# Antibody replacements against the hydrogen peroxide-inducible genes activator

The target is the hydrogen peroxide-inducible genes activator of Kingella kingae.

Target sequence: MDITQLKAFITVAHTQNLTQAAEKLFLSQPAVSAQIKAIENDVGTPLFTRTNNGMQLTRAGEVLLPEAESLLQHKHRLEVFAQTLSEHYVQNIQLGLIHPINSNKVSVLTQHIMQT

Starting antibody Fv, numbered sequentially along each chain: VH: QVQLQESGPGLVKPSETLSLTCTVSGGSISSGNYYWGWIRQPPGKGLEWIGSIYHSGRAFYNPSLKSRVTISVDTSKNQFSLKMNSMTAADTAVYYCARLLPSGDFSLIDFWRVAFGYWGQGTLVTVSS VL: QSALTQPPSVSGAPGQRVAISCTGSSANMRSYLGVHWYQQLPRTAPKLLIYGNDPRLSGVPDRFSGSQSGTSASLVITGLQPEDEADYFCQSFDFRLDTLVFGTGTKVTVL

Here is the predicted structure of the unmutated complex.
């Protein structure tokens, strides 16, 4: 089970339509269908049924959906936080080169940079 | 720290094409996983998203404006641009460029959940004859 | 038309708590899409405060907090300061309209 499969699952759940989901995911419809089949195989039960009104969640799909959504939300928070670390680390190196300091003083400078 | 500055004409005649440029400094458009957006605000009113672009040239547009909007990127100049055809008085607004928060993945669902992290100061465009 | 509804104004004295609601629909109020909050001081560009429902952007005071539940989101300002007087906008994505949507805006007045 991977992030690509979870995104496919979430997107099909909300669009109820493989073609519309494929458009939003920048994938072909067969590729989206393959991602859904893969996650269903990993869970061990169908997450959708195909009906005349499109793709409908099973009971298992209904239970999985909020957990999958929560995981994607936390992944995004991690991505934003990680970018802050990159910017902060570069500023600490530049300050160290201008004002040579030991490791204890780097901690104090890091605190000041994070406040700005 | 990244900074964004809008430039272009402040006055456009009805039916003409608006052309705005956003110049990026303190960072490279081609580095990182960032989308770059255009948003407008009519005087005294709310905000409307126009469109966004990735440095590869892939762009996404507000469906209500898509037929007359083109967004492009010039990585060699560290700029991205907005062209809007068939301007009317209803298009009078402050136009902002912005950088979205980073996303590790490249799909519409990842793009749609990302906020506008850094904004230019805006440029007023008046459509008048 | 705005897809996200906010009260036109709220007010409070310095030190008080104010809350700004942002009401949408099932098409645009989903926890994983996230509701974002922007502050716009007079004659300035919007500034991002809160993204993805509740995380604060670096440098934003902890007296600003966000939450989302059901078809509604809220921005709360505790310990209200004079510099908090501004317009506040929520923002999300709308699956029905297939576009980013902003709230109608709320003017916060510090008494």
């Amino acid at each position: 089970m991977d992030i690509t499969q979870l995104k496919a699952f979430i997107t099909v759940a909300h669009t109820q339509n493989l073609t519309q989901a494929a458009e939003k995911l920048f994938l072909s419809q067969p590729a989206v269908s393959a991602q859904i089949k893969a996650i269903e195989n990993d869970v061990g039960t169908p997450l959708f049924t195909r009906t005349n009104n499109g793709m409908q969640l099973t009971r298992a799909g209904e239970v999985l959906l909020p957990e999958a959504e929560s995981l994607l939300q936390h992944k995004h928070r991690l991505e934003v936080f990680a970018q802050t670390l990159s910017e902060h680390y570069v500023q600490n190196i530049q300050l160290g080169l201008i004002h040579p300091i030991n490791s204890n003083k780097v901690s104090v400078l890091t605190q000041h940079i994070m406040q700005t | 720290q990244v900074q964004l500055q809008e430039s272009g004409p402040g006055l456009v005649k009805p039916s003409e094409t608006l052309s705005l440029t956003c110049t990026v400094s303190g960072g490279s458009i081609s580095s990182g996983n960032y989308y770059w957006g255009w948003i407008r605000q009519p005087p005294g009113k709310g905000l409307e998203w126009i469109g966004s672009i990735y440095h590869s040239g892939r762009a996404f547009y507000n469906p209500s404006l898509k037929s007359r909007v083109t967004i492009s990127v010039d990585t060699s100049k560290n700029q991205f641009s907005l062209k809007m055809n068939s301007m009317t008085a209803a298009d009078t607004a402050v136009y902002y460029c912005a950088r979205l928060l980073p996303s590790g993945d490249f799909s519409l669902i990842d793009f749609w959940r990302v906020a506008f992290g850094y904004w230019g100061q805006g440029t007023l465009v008046t459509v008048s004859s | 038309q705005s897809a996200l509804t906010q009260p036109p104004s709220v007010s409070g004295a310095p030190g008080q708590r104010v809350a700004i609601s942002c009401t949408g629909s099932s098409a645009n109020m989903r926890s994983y899409l996230g509701v974002h909050w922007y502050q716009q001081l007079p004659r300035t560009a919007p500034k991002l405060l809160i993204y993805g429902n509740d995380p604060r952007l670096s440098g934003v005071p902890d007296r600003f907090s966000g939450s989302q539940s059901g078809t509604s989101a809220s921005l709360v300002i505790t310990g209200l300061q004079p510099e908090d007087e501004a317009d506040y906008f929520c923002q999300s994505f709308d699956f029905r309209l297939d576009t980013l949507v902003f709230g109608t805006g709320t003017k916060v007045t510090v008494l």

All structures and outcomes here are computed predictions, and no binding has been measured.

## Heavy p.Ser107Thr and light p.Pro55Ile

The starting design is the first template, the best design so far against which a candidate is compared. Heavy Ser107 rests against target Leu25, and light Pro55 against target Arg77. Do threonine and isoleucine, respectively, strengthen the binder's hold?

Prediction: No, binding is expected to weaken, so neither is kept. Heavy Thr107 meets target Phe26 instead, while light Ile55 stays on target Arg77. These similar contacts do not explain the decline.

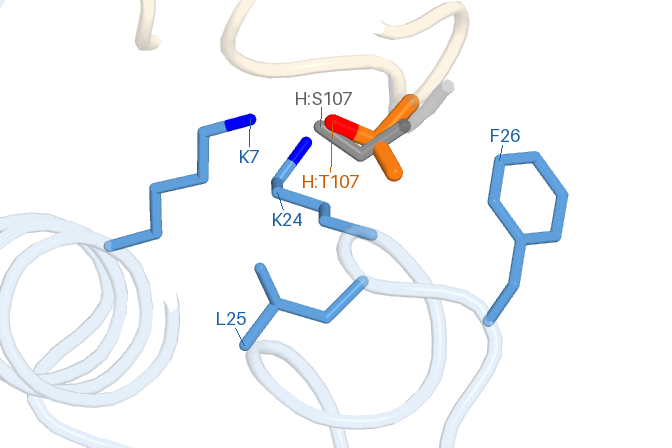
Heavy p.Ser107Thr near target Leu25 and Phe26, with the old side chain gray, the new one orange and target residues blue. Each close-up shows one of several predicted models, with close polar atoms joined by dashes; some don't hold up in repeat predictions, and the text doesn't count them.

## Light p.Tyr32His

Light Tyr32 lies against target Ile10, His14 and Glu69, and hydrogen-bonds to that histidine. Does the antibody bind better with histidine replacing the tyrosine?

Prediction: No, modelled binding is worse, and tyrosine stays. The binder shifts, light His32 meets target Pro66, and light-chain backbone hydrogen bonds to target Gln73 disappear. The smaller, more polar ring probably covers this patch less well.

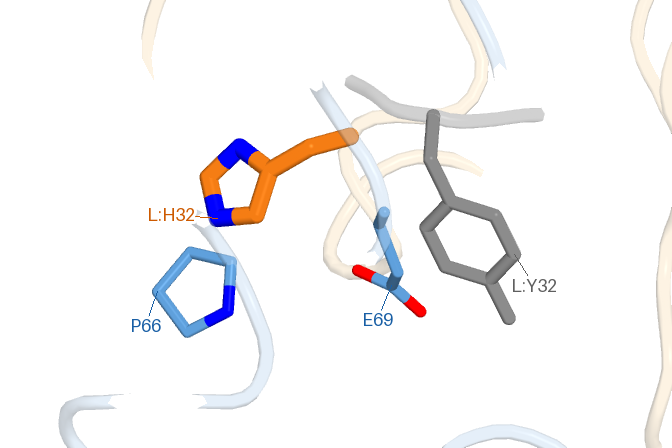
Light p.Tyr32His near target Pro66 and Glu69, with the old binder overlaid on the new pose.

## Heavy p.Gly104Arg, light p.Tyr32Lys and light p.Asp98Ala

The backbone of heavy Gly104 hydrogen-bonds to target Glu79, light Tyr32 covers the patch around target His14, and light Asp98 forms a salt bridge with target Lys24. How do these replacements affect complex formation?

Prediction: It is predicted to be strongly disfavoured, and the candidate is dropped. No reliable pose emerges. Crowding at the glycine, the missing ring and the missing charge pair could each contribute.

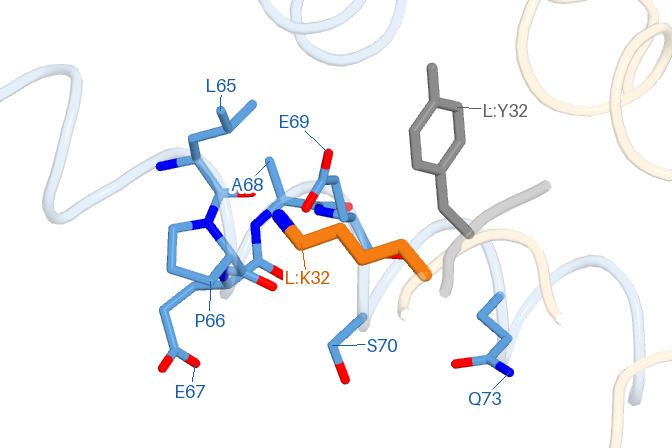
Light p.Tyr32Lys overlaid on the template's pose, near target Pro66, Glu69 and Gln73.

## Heavy p.Arg58Glu

Heavy Arg58 leans on target Phe26. If the binder carried glutamate here, would binding get stronger?

Prediction: No, it is expected to stay about the same, and the template stands. Heavy Glu58 finds no lasting partner, and some contacts elsewhere lapse, including the salt bridge from light Arg30 to target Glu69. Heavy Arg58 seems to contribute little.

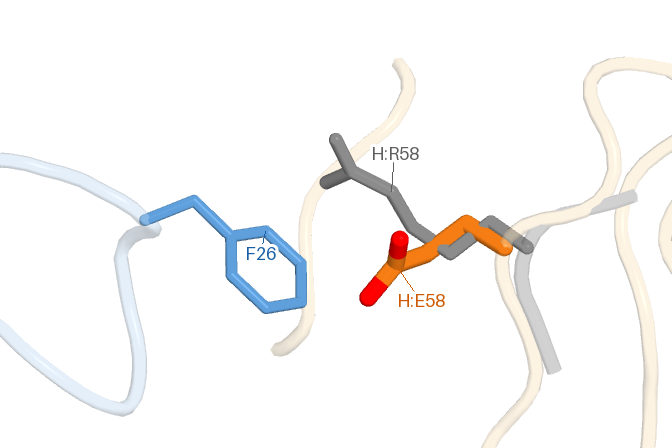
Heavy p.Arg58Glu beside target Phe26.

## Heavy p.Phe60Ile, heavy p.Ser107Ala and light p.Ser58Ala

Heavy Phe60 contacts target Phe26, heavy Ser107 contacts target Leu25, and light Ser58 has no regular target partner. Could you assess whether these replacements make a better or a worse binder?

Prediction: Neither; predicted binding stays comparable, and none is adopted. Heavy Ile60 and light Ala58 make no consistent contact, while heavy Ala107 only grazes target Leu25 and Phe26. A new backbone hydrogen bond from heavy Pro102 to target His76 may offset the lost packing.

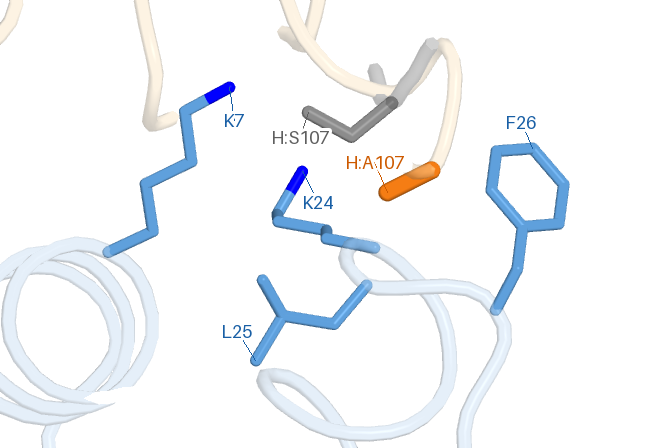
Heavy p.Ser107Ala near target Lys24, Leu25 and Phe26.

## Heavy p.Asp105Ser and heavy p.Ile109Lys

Heavy Asp105 pairs with the charge of target Lys7, and heavy Ile109 sits against target Ile10. What would you expect these replacements to do to binding strength, if anything?

Prediction: They are expected to weaken it and are set aside. In a shifted pose, heavy Ser105 has no stable contact, heavy Lys109 moves to target Leu25 and Phe26, and heavy Leu108 releases target Lys24. Removing an acid and adding a base plausibly suits this lysine-bearing surface poorly, though the effects cannot be separated.

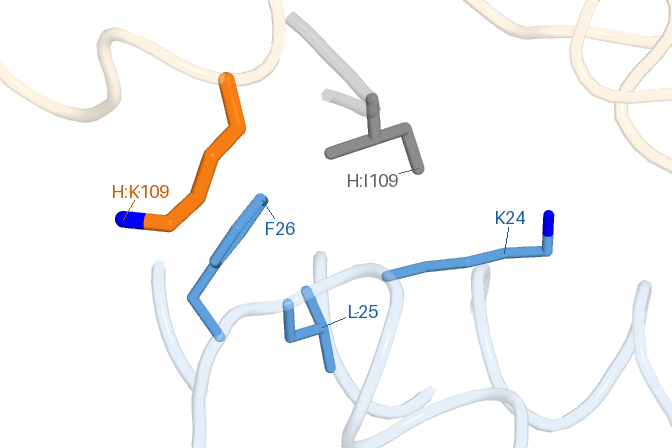
Heavy p.Ile109Lys near target Lys24, Leu25 and Phe26, with the old binder overlaid on the new pose.

## Heavy p.Leu108Gly

Heavy Leu108 touches target Lys24 and Phe26 and shares a backbone-to-backbone hydrogen bond with that lysine. Does glycine strengthen the binder's hold?

Prediction: No, computed binding stays roughly where it was, and leucine remains. Heavy Gly108 disengages as the binder resettles. Fresh contacts, including heavy Ile109 with target Leu25 and light Leu33 with target His76, may compensate.

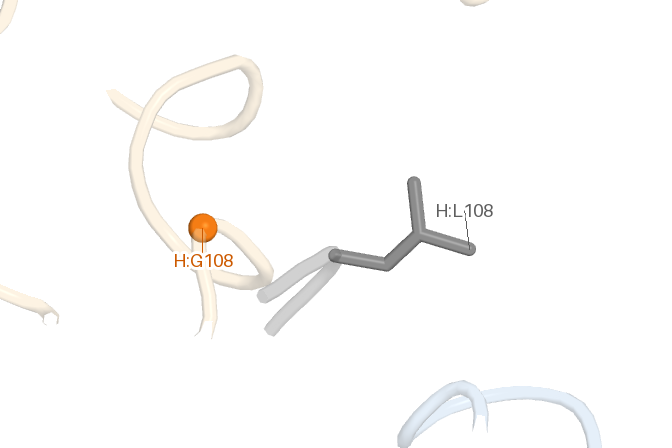
Heavy p.Leu108Gly, with the old binder overlaid on the new pose and no target residue near enough to draw.

## Heavy p.Pro102Ile and heavy p.Ser103Phe

In CDR-H3, heavy Pro102 lies against target Val80 and Gln83, while heavy Ser103 brushes target Glu79. Does the antibody bind better with isoleucine and phenylalanine?

Prediction: No, predicted binding is far worse, and both are discarded. The binder cannot be placed with confidence. Losing proline's rigidity or adding bulk beside the target helix could disturb the loop.

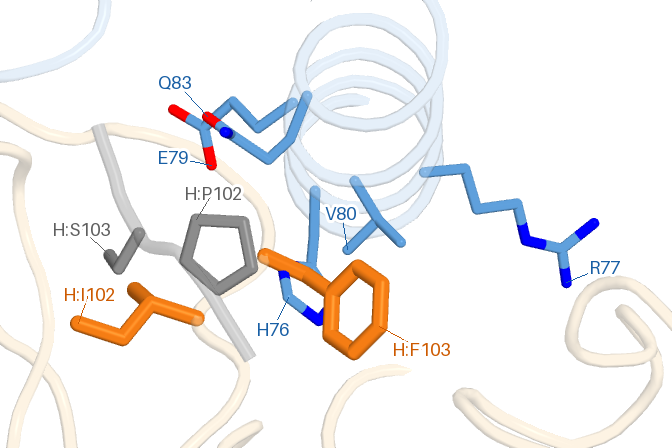
Heavy p.Pro102Ile and p.Ser103Phe overlaid on the template's pose, near target Glu79, Val80 and Gln83.

## Light p.Tyr32Asp

Light Tyr32, in CDR-L1, spans target Ile10, His14 and Glu69. What does aspartate here do to complex formation?

Prediction: It is predicted to be strongly disfavoured, so tyrosine stays. There is no dependable pose, but aspartate removes the ring and would bring negative charge near target Glu69. Together with the histidine and lysine candidates, this suggests a preference for a large, neutral aromatic residue.

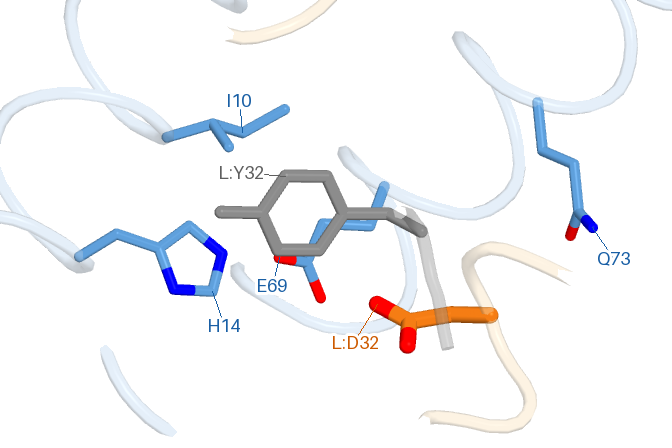
Light p.Tyr32Asp near target Ile10, His14 and Glu69.

## Heavy p.Tyr34Ser and heavy p.Asp105Trp

Heavy Tyr34 touches and hydrogen-bonds to target Gln83, and heavy Asp105 forms a salt bridge with target Lys7. If the binder carried serine and tryptophan instead, would binding get stronger?

Prediction: No, it is expected to weaken greatly, and neither is retained. The pose is uncertain. Both candidates that replace heavy Asp105 fare poorly, hinting that a small acid suits the site, but neither isolates it.

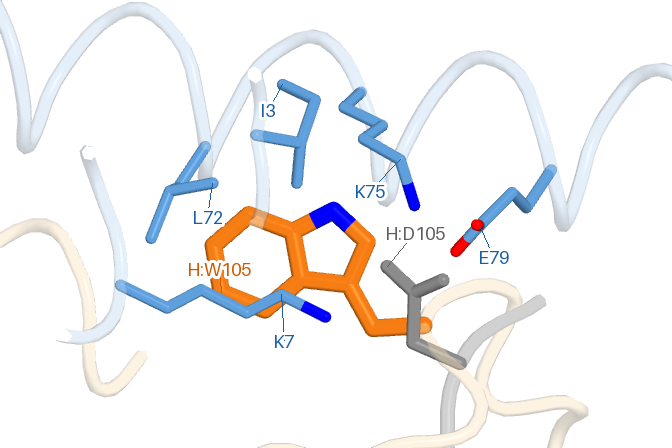
Heavy p.Asp105Trp overlaid on the template's pose, near target Ile3, Lys7 and Lys75.

## Light p.Tyr51Asp

Light Tyr51, a framework residue, rests on target His76 and Val80. Would you judge the aspartate version a better or a worse binder?

Prediction: Neither; modelled binding is comparable, leaving the template unchanged. Light Asp51 loses touch, and a shift separates heavy Tyr34 from target Gln83. New hydrogen bonds from heavy Arg113 and light Asn53 to target Gln73 may balance the losses.

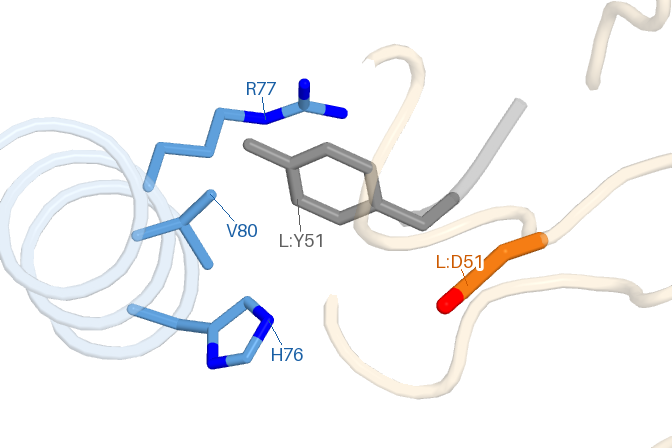
Light p.Tyr51Asp near target His76, Arg77 and Val80.

## Heavy p.Ser103Phe and heavy p.Gly104Glu

Heavy Ser103 skims target Glu79, to which the backbone of heavy Gly104 hydrogen-bonds. What would you expect phenylalanine and glutamate to do to binding strength?

Prediction: They are expected to weaken it sharply and are dropped. No trustworthy pose results. The new glutamate might repel target Glu79, or this stretch may need small residues, which would fit every candidate that enlarges it.

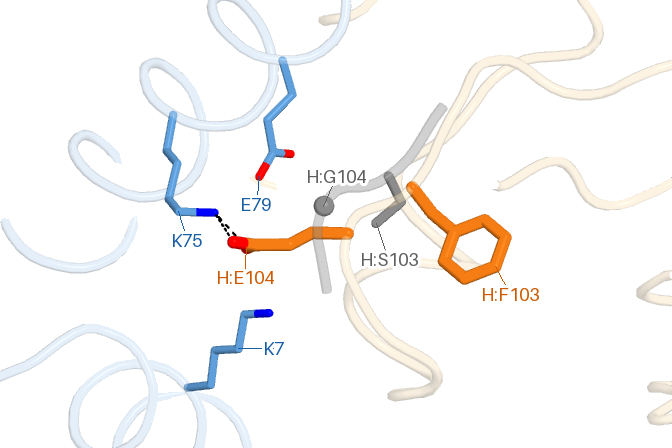
Heavy p.Ser103Phe and p.Gly104Glu near target Lys7, Lys75 and Glu79.

## Heavy p.Arg113Phe

Heavy Arg113, in CDR-H3, hydrogen-bonds to the backbone of target Leu72 and lies against target His76. Does phenylalanine strengthen the binder's hold?

Prediction: Yes, predicted binding strengthens, and this candidate becomes the template. Heavy Phe113 nestles against target Leu72, Gln73 and His76, with a backbone hydrogen bond to the last. Heavy Ile109 reaches target Leu72, and heavy Trp112 settles on target Ile10 and His14, while light Tyr32 gives up its packing on the former and its hydrogen bond to the latter. A neutral ring probably fits this helix face better than a flexible, charged side chain.

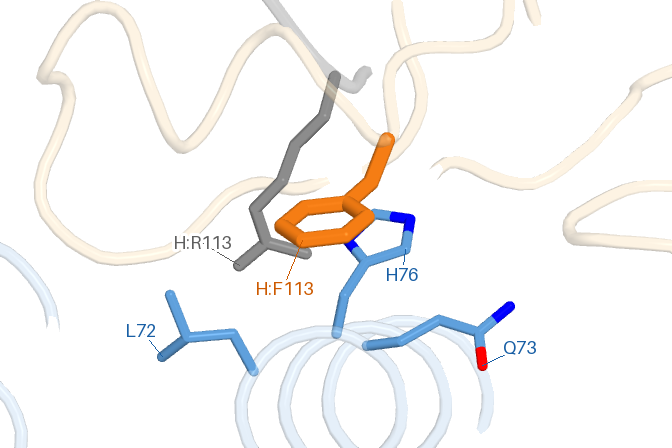
Heavy p.Arg113Phe near target Leu72, Gln73 and His76.

## Heavy p.Arg58Gln and light p.Phe95Leu

Heavy Arg58 contacts target Phe26, and light Phe95 contacts target His14. Does the antibody bind better with glutamine and leucine?

Prediction: Yes, computed binding is better, and both join the template. Light Leu95 stays on target His14, while heavy Gln58 only brushes target Phe26, which heavy Phe106 now engages. Light Tyr51 gains target Arg77, but heavy Asp105 loses its salt bridge to target Lys7. Repacking may explain the gain, though neither replacement can be credited alone.

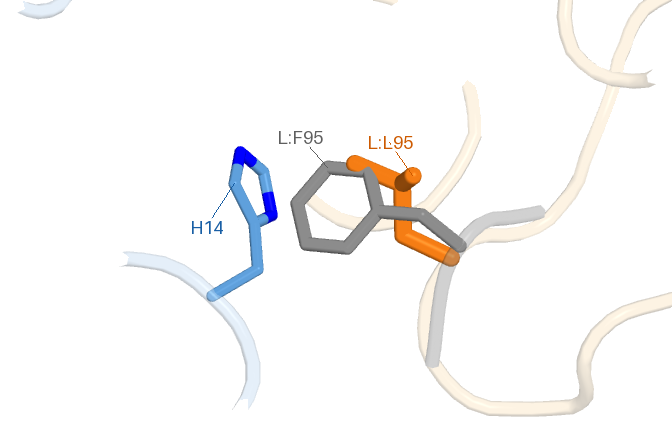
Light p.Phe95Leu beside target His14.

## Heavy p.Leu108Gly and light p.Gly34Asn

Heavy Leu108 holds target Lys24 through packing and a backbone hydrogen bond, and light Gly34 just reaches target Gln73. How do these replacements affect complex formation?

Prediction: It is predicted to be strongly disfavoured, so the template stands. Heavy Gly108 keeps the backbone bond, and light Asn34 hydrogen-bonds to target Gln73. However, heavy Phe106, Ile109 and Trp112 lose target Phe26, Leu72 and Ile10, respectively. New polar contacts apparently cannot repay that hydrophobic packing. Heavy p.Leu108Gly alone is neutral in the starting design, so the asparagine, the pairing or the changed template could be responsible.

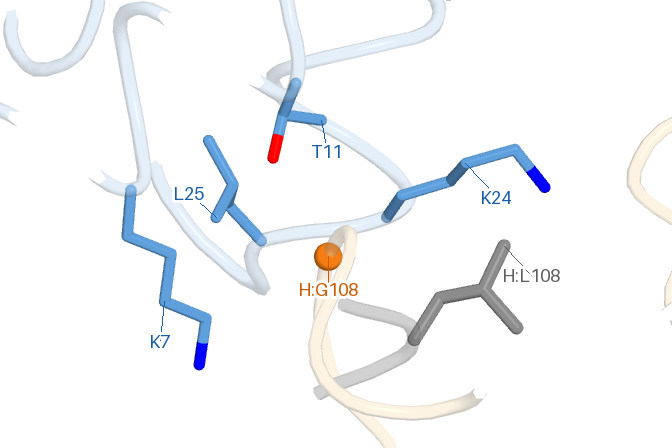
Heavy p.Leu108Gly near target Thr11, Lys24 and Leu25.

## Heavy p.Phe60Arg, heavy p.Leu101Gln and light p.Pro55Phe

Heavy Phe60 touches target Phe26, heavy Leu101 touches target Val80, and light Pro55 touches target Arg77. If the binder carried these replacements, would binding get stronger?

Prediction: Yes, it is expected to strengthen, and all are carried forward. Light Phe55 spreads across target Arg77, Val80 and Phe81. Heavy Arg60 merely grazes target Lys24, as heavy Gln101 does target Val80 and Gln83, while heavy Gln58 closes on target Phe26. The ring's broad contact is a plausible contributor, but no candidate isolates it.

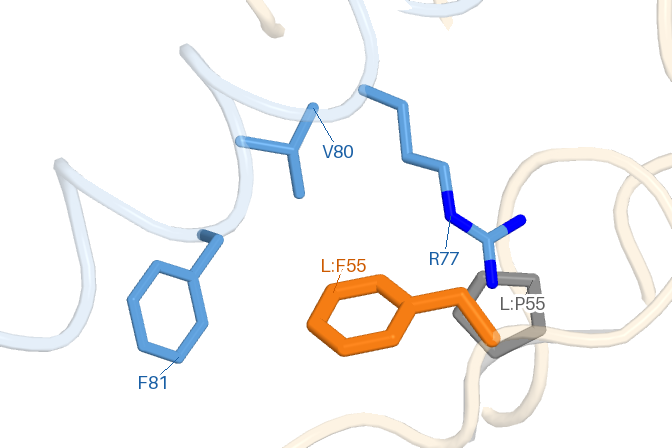
Light p.Pro55Phe near target Arg77, Val80 and Phe81.

## What does this target want from a binder?

The overall best design carries heavy p.Arg58Gln, p.Phe60Arg, p.Leu101Gln and p.Arg113Phe with light p.Pro55Phe and p.Phe95Leu. Its interface is confidently modelled, and it is predicted to bind far better than the start.

Final sequence: VH: QVQLQESGPGLVKPSETLSLTCTVSGGSISSGNYYWGWIRQPPGKGLEWIGSIYHSGQARYNPSLKSRVTISVDTSKNQFSLKMNSMTAADTAVYYCARLQPSGDFSLIDFWFVAFGYWGQGTLVTVSS VL: QSALTQPPSVSGAPGQRVAISCTGSSANMRSYLGVHWYQQLPRTAPKLLIYGNDFRLSGVPDRFSGSQSGTSASLVITGLQPEDEADYFCQSFDLRLDTLVFGTGTKVTVL

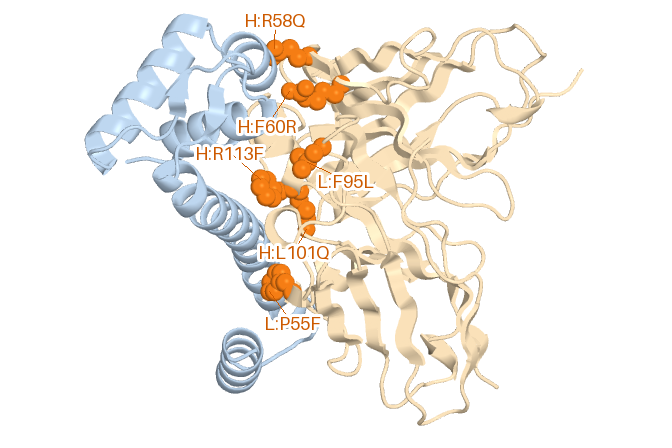
The final complex, with the target pale blue, the binder pale orange and side chains that differ from the start as orange spheres.

The predictions favour hydrophobic and aromatic coverage of the target's helices. The clearest case is heavy Phe113 on target Leu72, Gln73 and His76. Heavy Ile109 and Trp112 cover the area around target Ile10, and light Tyr51 and Phe55 cover target Arg77 and Val80. Light position 32 does best with tyrosine among the residues tried.

The favoured design also meets basic residues with acids: heavy Asp105 and Asp110 with target Lys7, light Asp54 with target Arg77, and light Asp98 with target Lys24. Heavy positions 58 and 60 tolerate varied side chains, and light Tyr51 is replaceable in the starting design.

The predictions argue against small or charged residues at light 32. On the weaker evidence of combined replacements, they also discourage bulk at heavy 102 to 104, removing the acid at heavy 105, placing lysine at heavy 109, and trading hydrophobic packing for extra hydrogen bonds.